The target is a cysteine-rich CPCC domain-containing protein from Actinomycetes.

Target sequence: MDTPAKYPCPCCGHRTYTERPGSYEICSVCFWEDDDIQLRWPDRPGGANSLSLIDAQRAYAEMGAMEYRFTGIVRMAAPDEPLDDGWRPIDLTVDDFEPMGTGHAPWPADPTALYWWRPTFWRRRS

Starting nanobody, numbered sequentially: QVQLVESGGGLVQAGGSLRLSCAASGRTSSIDLVGWFRQAPGKERDIVAAIKRRRGKAYYADSVKGRFTISRDNAKNTVYLQMNSLKPEDTAVYYCNAVYIDDETYEYYDSWGQGTQVTVSS

Predicted structure:
């Protein structure tokens, strides 16, 4: 029995990960590594990925990989790797992210609450 | 810190084989990902293959799939690139890259080797 990918890559939006955020799996579509620190603070460069998540999303839109140097190793999403429902890139004018370097809230018990495009986003105002 | 030394490059005729080695020293247990890149004259450095250290999952560029195999020997802290069915367009300097983590700060760093020349003649 195949274990299907069930979790979205936050760089390209495709469900390419088999684990919740923090798995450090590499997305075969865009080559983003699942570093949950860079998901929680998406303007932070220099984690598992050289670029910040926001910059990686821009690179993916422009050239098809999270960074130019990986364009030769990525592939198009497979049919069983759809975009997550409601997927969109980060928009800092509407998406509320915690500032880096201040007192930090506890991590959410469910790390998928870090997915800004979902209604369950932990910082969504209700 | 991680230091990398490549070896195994050389001159080979088209259709031939070479095996490149990337020997790592220093804090090798902190390595997350090892990749092979190549740079032909006048071109940018391109990734050809990568392997996760712990899980062993390998990734390949389309141009080398079926011909190149990346593998690891964690006991020797060495990653190999077996290159079969070589073509003149594989001619390049091949570089090893390792991505590793500082376990206190969760900062990632990378190291590059000095490169090894592969020349494939017709």

None of these binders has been made or tested; all structures and binding effects are predictions.

Round 1. The binder's Leu33, in CDR1, only grazes target Phe31. Does Leu33→Tyr compromise recognition of the target?

Prediction: Yes, severely. No reliable pose emerges, perhaps because the larger ring fits poorly here. The starting design remains the reference.

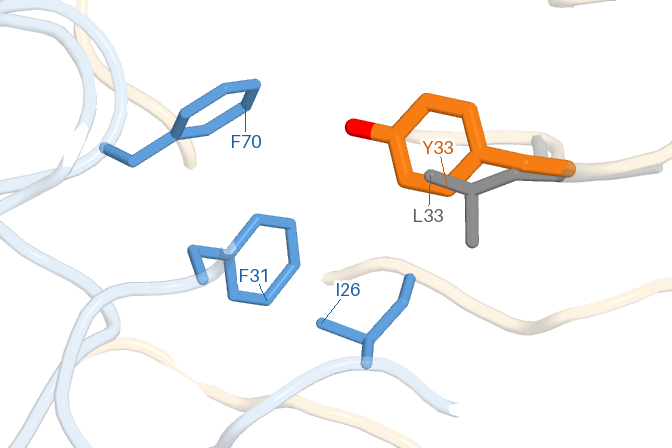
Leu33→Tyr near target Ile26, Phe31 and Phe70, with the old side chain gray, the new one orange and target residues blue. In every panel, a dashed line is a polar contact in that particular model; some don't hold up in repeat predictions, and the text doesn't count them.

Round 2. Asp110, in the binder's CDR3, forms a salt bridge with target Arg69. Does Asp110→Gln send binding up, down, or leave it flat?

Prediction: Far down, with no dependable pose. Neutral glutamine cannot form the salt bridge, which likely anchors the binder.

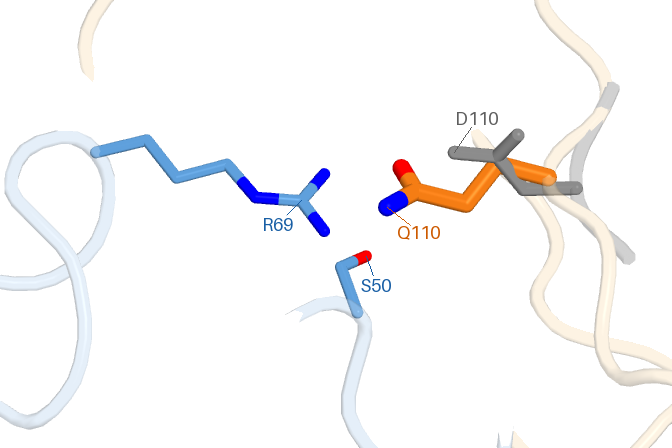
Asp110→Gln near target Ser50 and Arg69.

Round 3. The binder's Tyr59, in CDR2, rests against target Ile26, Phe31 and Ile73. Does Tyr59→Leu help or harm binding?

Prediction: Neither, really, so the reference stands. Leucine keeps Phe31 and Ile73 and trades Ile26 for target Val74. This greasy patch apparently accepts a sizeable hydrophobic side chain without a ring.

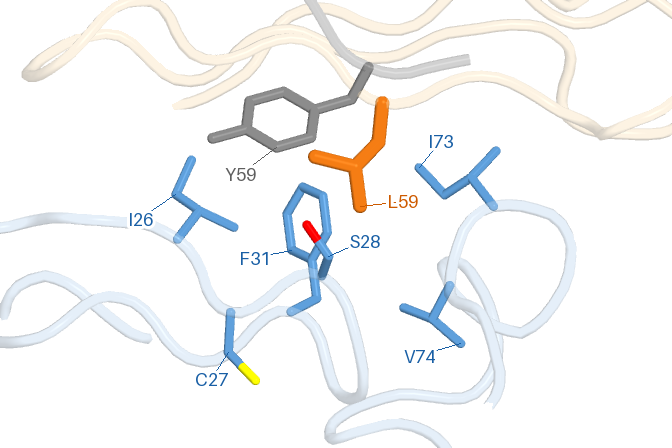
Tyr59→Leu near target Ile26, Phe31, Ile73 and Val74.

Round 4. The binder's Asp32, in CDR1, lies near the like-charged target Glu33, while its Asp110 pairs with target Arg69. How does affinity change with Asp32→Tyr/Asp110→Glu?

Prediction: It falls sharply, and no convincing pose is found. Tyrosine adds bulk and glutamate lengthens the salt-bridging side chain; either could be responsible.

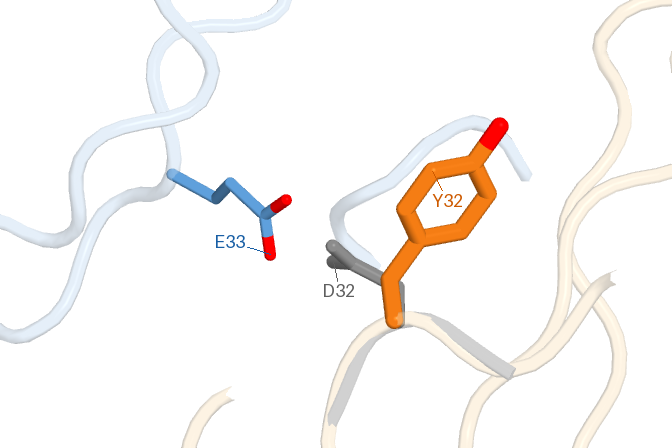
Asp32→Tyr near target Glu33.

Round 5. The binder's Tyr106, in CDR3, has no consistent contact, unlike the salt-bridged Asp110. Does Tyr106→Val/Asp110→Glu compromise recognition?

Prediction: Yes, badly, leaving no trustworthy pose. Glu110 has now appeared in two losing pairs, suggesting that length matters as well as charge, though it is never tried alone.

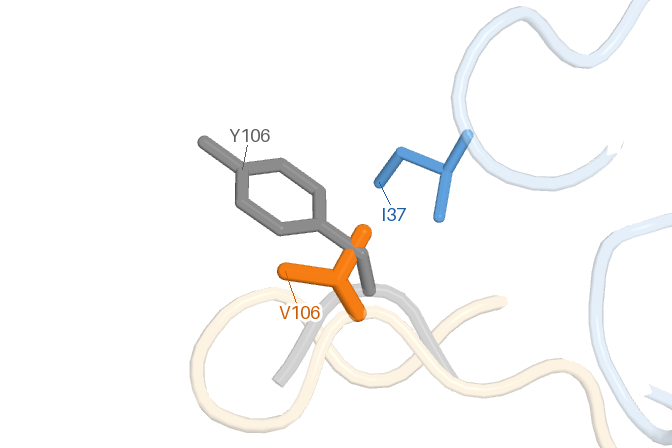
Tyr106→Val near target Ile37.

Round 6. The binder's Asp32 still sits near target Glu33. Is binding up, down, or flat with Asp32→Ser?

Prediction: Flat, and the substitution is not kept. Serine removes the like-charge pairing but makes no lasting contact, so that repulsion probably costs little.

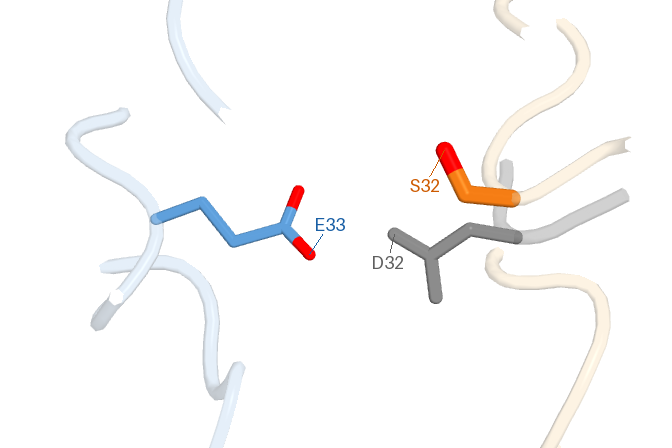
Asp32→Ser near target Glu33.

Round 7. The binder's Asp32 neighbors target Glu33, and its Glu107, in CDR3, has no regular partner. Does Asp32→Tyr/Glu107→Asp help or harm?

Prediction: It harms greatly, with no credible pose. Tyr32 recurs from round 4 while serine is tolerated, so bulk is a plausible, unproven culprit.

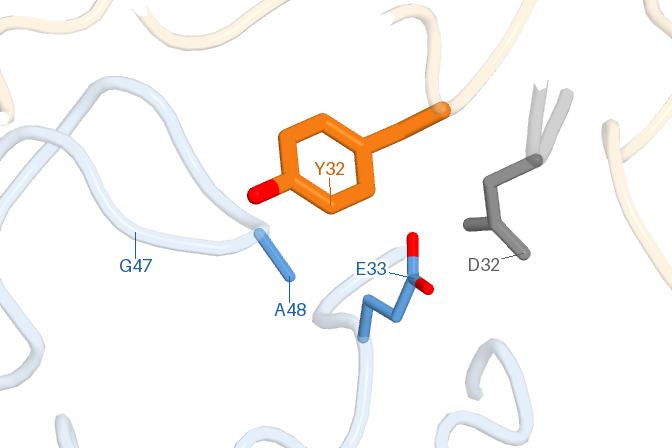
Asp32→Tyr, with target Glu33, Gly47 and Ala48.

Round 8. Neither Ile101 nor Asp103, in the binder's CDR3, touches the target consistently. What happens to affinity with Ile101→Val/Asp103→Glu?

Prediction: It rises, and this variant becomes the reference. Neither new residue makes a steady contact. The binder's framework residues Phe37 and Ile47 gain target Phe70 and Phe31, respectively, while two CDR2 contacts lapse. The effect may be indirect, and neither substitution can be credited alone.

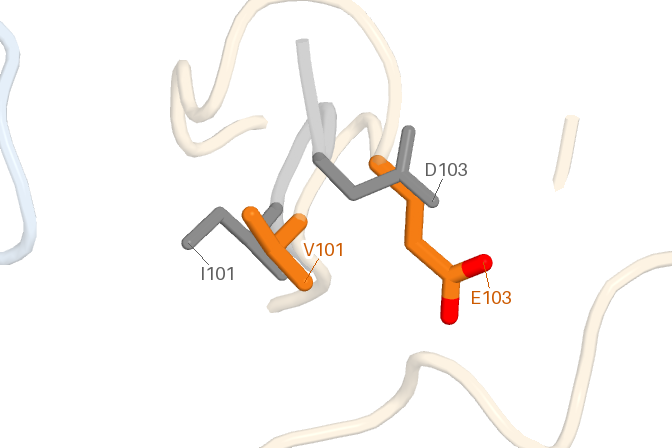
Ile101→Val/Asp103→Glu, with no target residue close enough to draw.

Round 9. The binder's Tyr59 covers target Ile26, Phe31 and Ile73. Does Tyr59→Asp compromise recognition?

Prediction: Yes, heavily; no reliable pose remains. A short, charged side chain is probably costly to bury where tyrosine and leucine both serve.

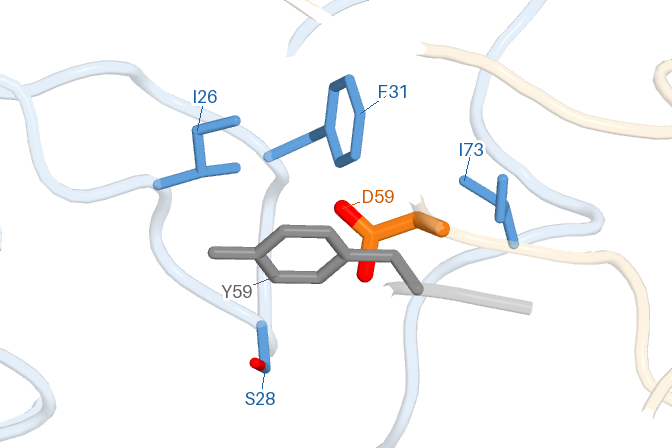
Tyr59→Asp near target Ile26, Phe31 and Ile73.

Round 10. In the reference, the binder's Arg55, in CDR2, forms a salt bridge with target Glu19. Up, down, or flat: how does Arg55→Lys affect binding?

Prediction: Up, giving a new reference. Lysine only brushes Glu19, and the binder's Phe37 loses target Phe70. The contacts do not explain the gain, but this salt bridge seems dispensable.

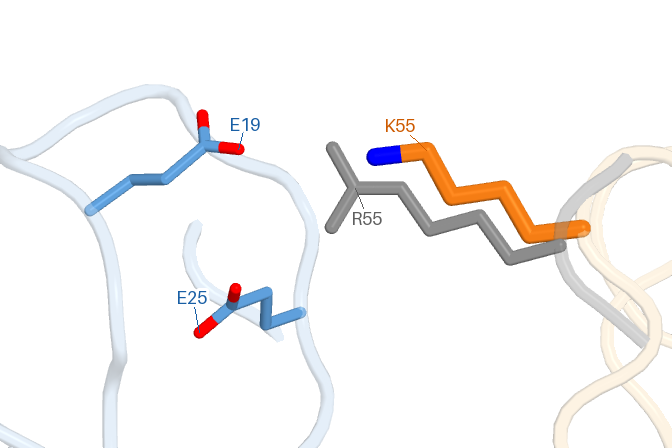
Arg55→Lys near target Glu19 and Glu25.

Round 11. The binder's Lys52, in CDR2, pairs with target Glu33, lies against Ile26 and hydrogen-bonds to the Tyr24 backbone. Its neighbor Lys57 has no stable contact. Does Lys52→Tyr/Lys57→Tyr help or harm?

Prediction: It harms considerably, with no dependable pose. Losing the well-connected charge at 52 is the likelier cause, although the substitutions are not separated.

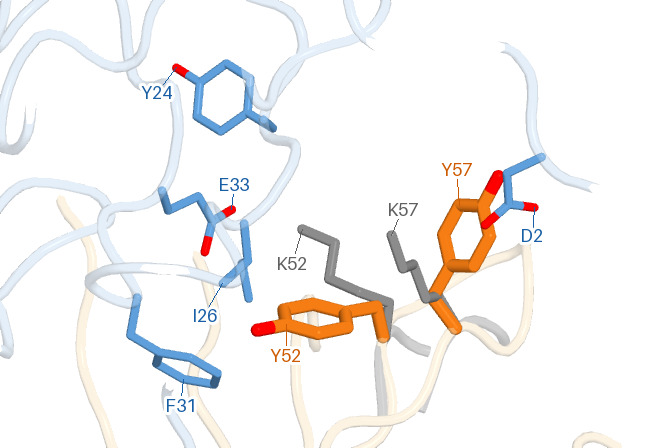
Lys52→Tyr/Lys57→Tyr, with target Tyr24, Ile26 and Glu33.

Round 12. The binder's Leu33 now contacts target Ile26, and its Lys55 grazes target Glu19. How does affinity respond to Leu33→Tyr/Lys55→Arg?

Prediction: It falls steeply, and the pose shifts. Tyr33 meets target Arg69 and Phe70, and Arg55 regains Glu19 and reaches target residues 23 to 25, but the binder's Lys52 loses its backbone hydrogen bond to target Tyr24. Both incoming residues fare worse in earlier single comparisons, and the added contacts apparently do not compensate.

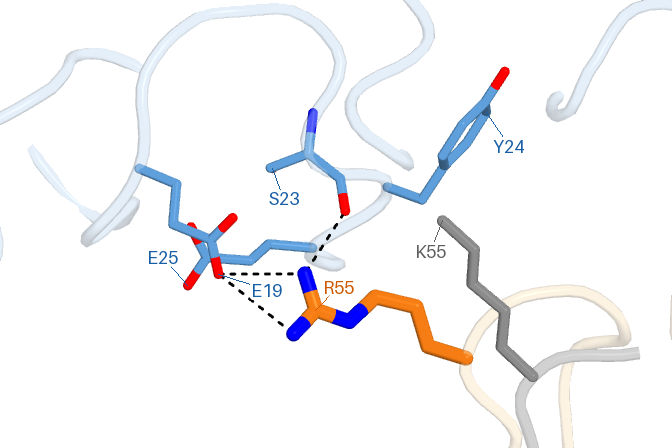
Lys55→Arg near target Glu19, Ser23, Tyr24 and Glu25.

Round 13. The binder's Lys52 engages target Tyr24, Ile26 and Glu33, while its Lys55 skims target Glu19. Does Lys52→Arg/Lys55→Gly compromise recognition?

Prediction: Yes, severely, and no convincing pose appears. Arginine keeps the charge but may not fit lysine's niche; alternatively, glycine may loosen the loop.

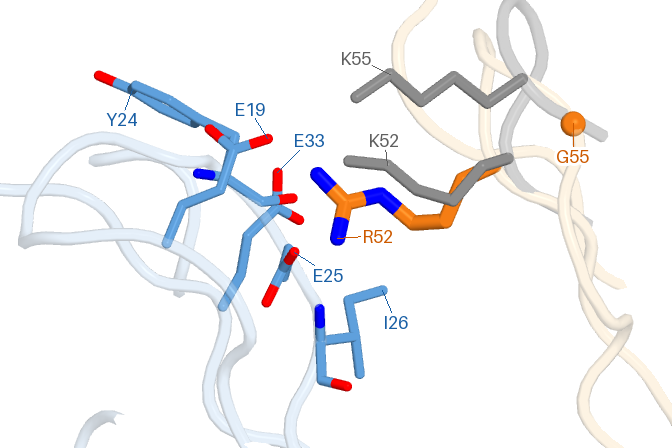
Lys52→Arg/Lys55→Gly, with target Glu19, Tyr24, Ile26 and Glu33.

Round 14. The binder's Asp32 lies near target Glu33, and its Tyr108, in CDR3, rests on target Gly47 and Ala48. Is binding up, down, or flat with Asp32→Val/Tyr108→Leu?

Prediction: Far down, without a credible pose. A flat ring may suit this glycine-rich target loop better than leucine, or branched valine may be unwelcome at 32.

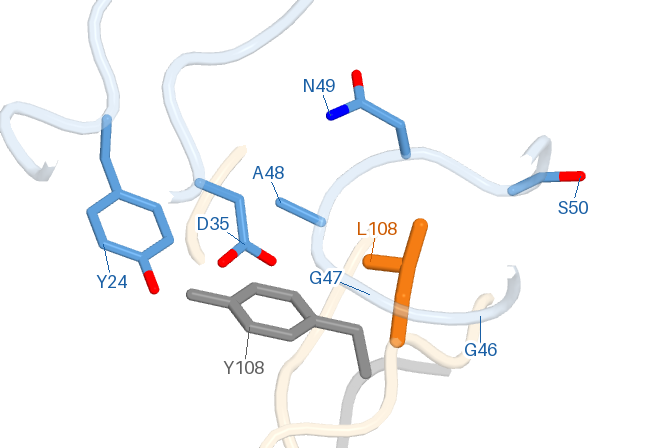
Tyr108→Leu near the target loop from Gly46 to Ser50.

Round 15. The binder's Tyr59 spans target Ile26, Phe31 and Ile73. Does Tyr59→Ser help or harm?

Prediction: It harms markedly. Serine keeps Phe31 and Ile73 but loses Ile26, and the pose shifts, breaking the hydrogen bond from the binder's Lys52 to target Tyr24. Leucine also gives up Ile26 without penalty, so serine's small size and polarity are the likelier problem.

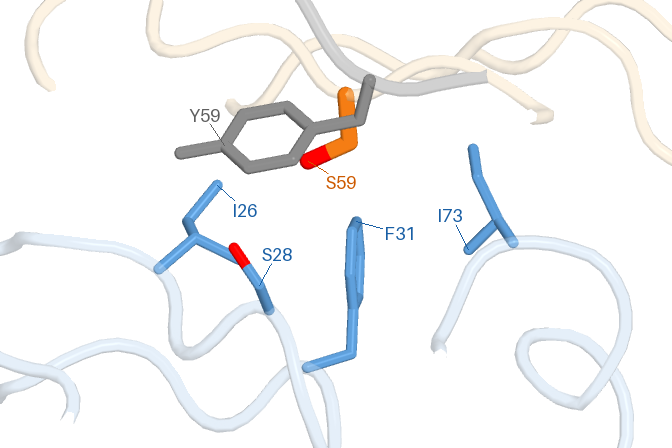
Tyr59→Ser near target Ile26, Phe31 and Ile73.

Round 16. The binder's Arg53, in CDR2, has no steady contact, and its Val99, in CDR3, just reaches target Ala48. What does Arg53→Trp/Val99→Glu do to affinity?

Prediction: It rises, and the variant becomes the reference. Trp53 finds no regular partner, while Glu99 forms a salt bridge with target Arg69 despite lying near target Glu33. The binder's Tyr106 gains target Asp35 and Ile37 as its Tyr108 leaves Gly47 and Ala48. A second acid at Arg69 is an appealing explanation, but a contribution from Trp53 cannot be excluded.

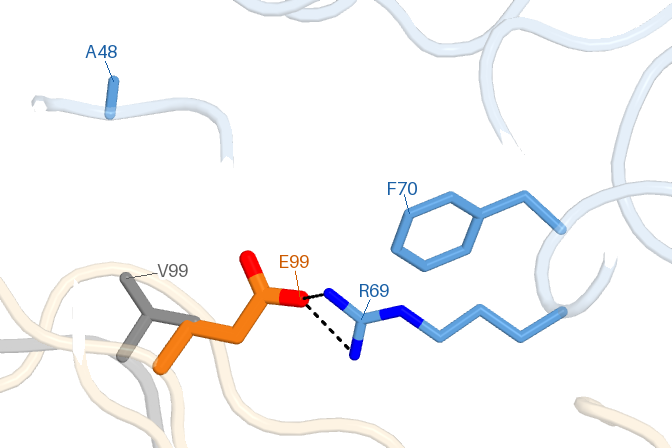
Val99→Glu near target Ala48, Arg69 and Phe70.

Round 17. The binder's Leu33 sits against target Ile26, and its Asn97, at the base of CDR3, grazes target Arg69. Does Leu33→Glu/Asn97→Gly compromise recognition?

Prediction: Yes, badly, with no trustworthy pose. The variant may bury a charge against hydrophobic residues, make CDR3 too flexible, or both.

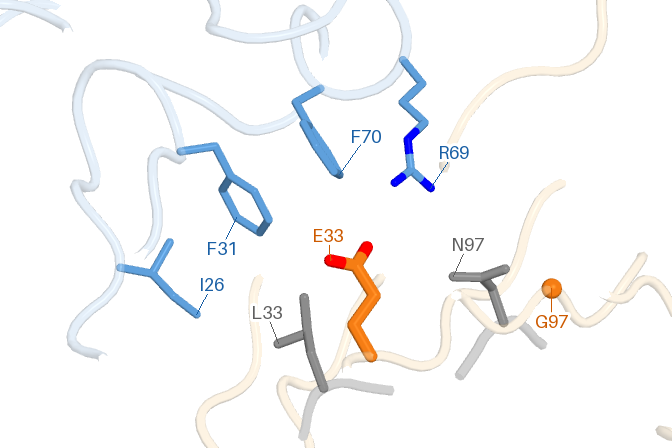
Leu33→Glu/Asn97→Gly, with target Ile26, Phe31, Arg69 and Phe70.

Round 18. The binder's Tyr59 still lies on target Ile26, Phe31 and Ile73. Up, down, or flat: how does Tyr59→Arg affect binding?

Prediction: Far down, with a shifted pose. Arginine touches Ile26 and Phe31 and hydrogen-bonds to the Ile26 backbone, but loses Ile73. Size without hydrophobic character seems insufficient here.

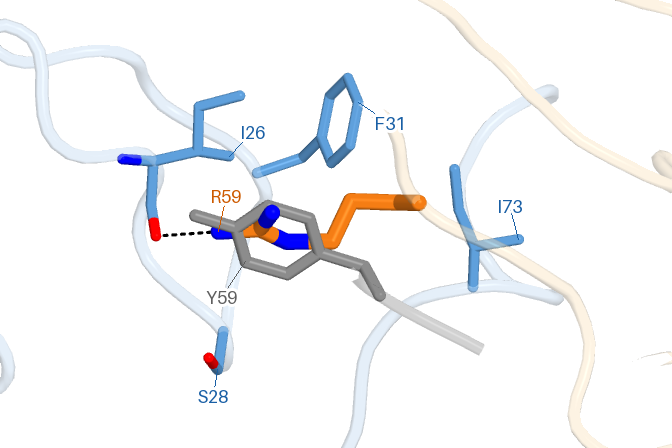
Tyr59→Arg near target Ile26, Phe31 and Ile73.

The best design is the round 16 variant, carrying Arg53→Trp/Arg55→Lys/Val99→Glu/Ile101→Val/Asp103→Glu. It is predicted to bind far better than the start, with a confidently modelled interface.

Final sequence: QVQLVESGGGLVQAGGSLRLSCAASGRTSSIDLVGWFRQAPGKERDIVAAIKWRKGKAYYADSVKGRFTISRDNAKNTVYLQMNSLKPEDTAVYYCNAEYVDEETYEYYDSWGQGTQVTVSS

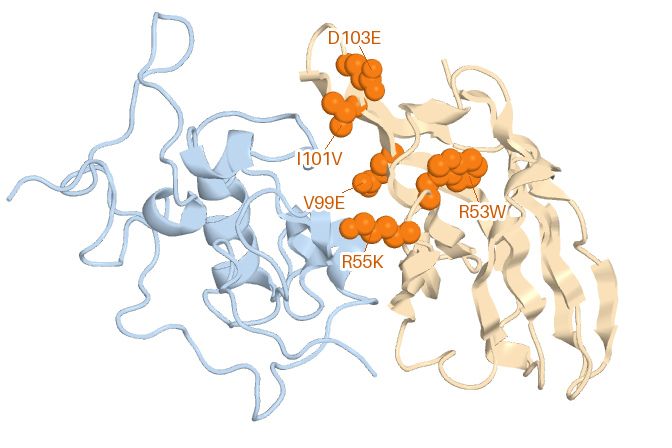
The final complex, with the target pale blue, the binder pale orange and side chains that differ from the start as orange spheres.

The predictions favor a binder that meets target Arg69 with acidic side chains, Asp110 and probably Glu99, supported by framework Phe37. They also favor hydrophobic cover for target Ile26, Phe31 and Ile73: tyrosine or leucine at binder position 59, flanked by Leu33 and Ile47. The binder's Lys52 appears suited to linking target Glu33 with the Tyr24 backbone, and lysine is preferred to arginine at 55. In the final model, the binder's Tyr106 reaches target Tyr24, Asp35 and Ile37, while its Tyr108 lies along Gly46, Asn49 and Ser50 and hydrogen-bonds to Arg69.

The clearest things to avoid in the binder are small polar or charged residues at 59, tyrosine at 33 and glutamine at 110. Paired substitutions also cast doubt on tyrosine or valine at 32, glutamate at 33 or 110, and replacing Lys52 or either of those CDR3 tyrosines.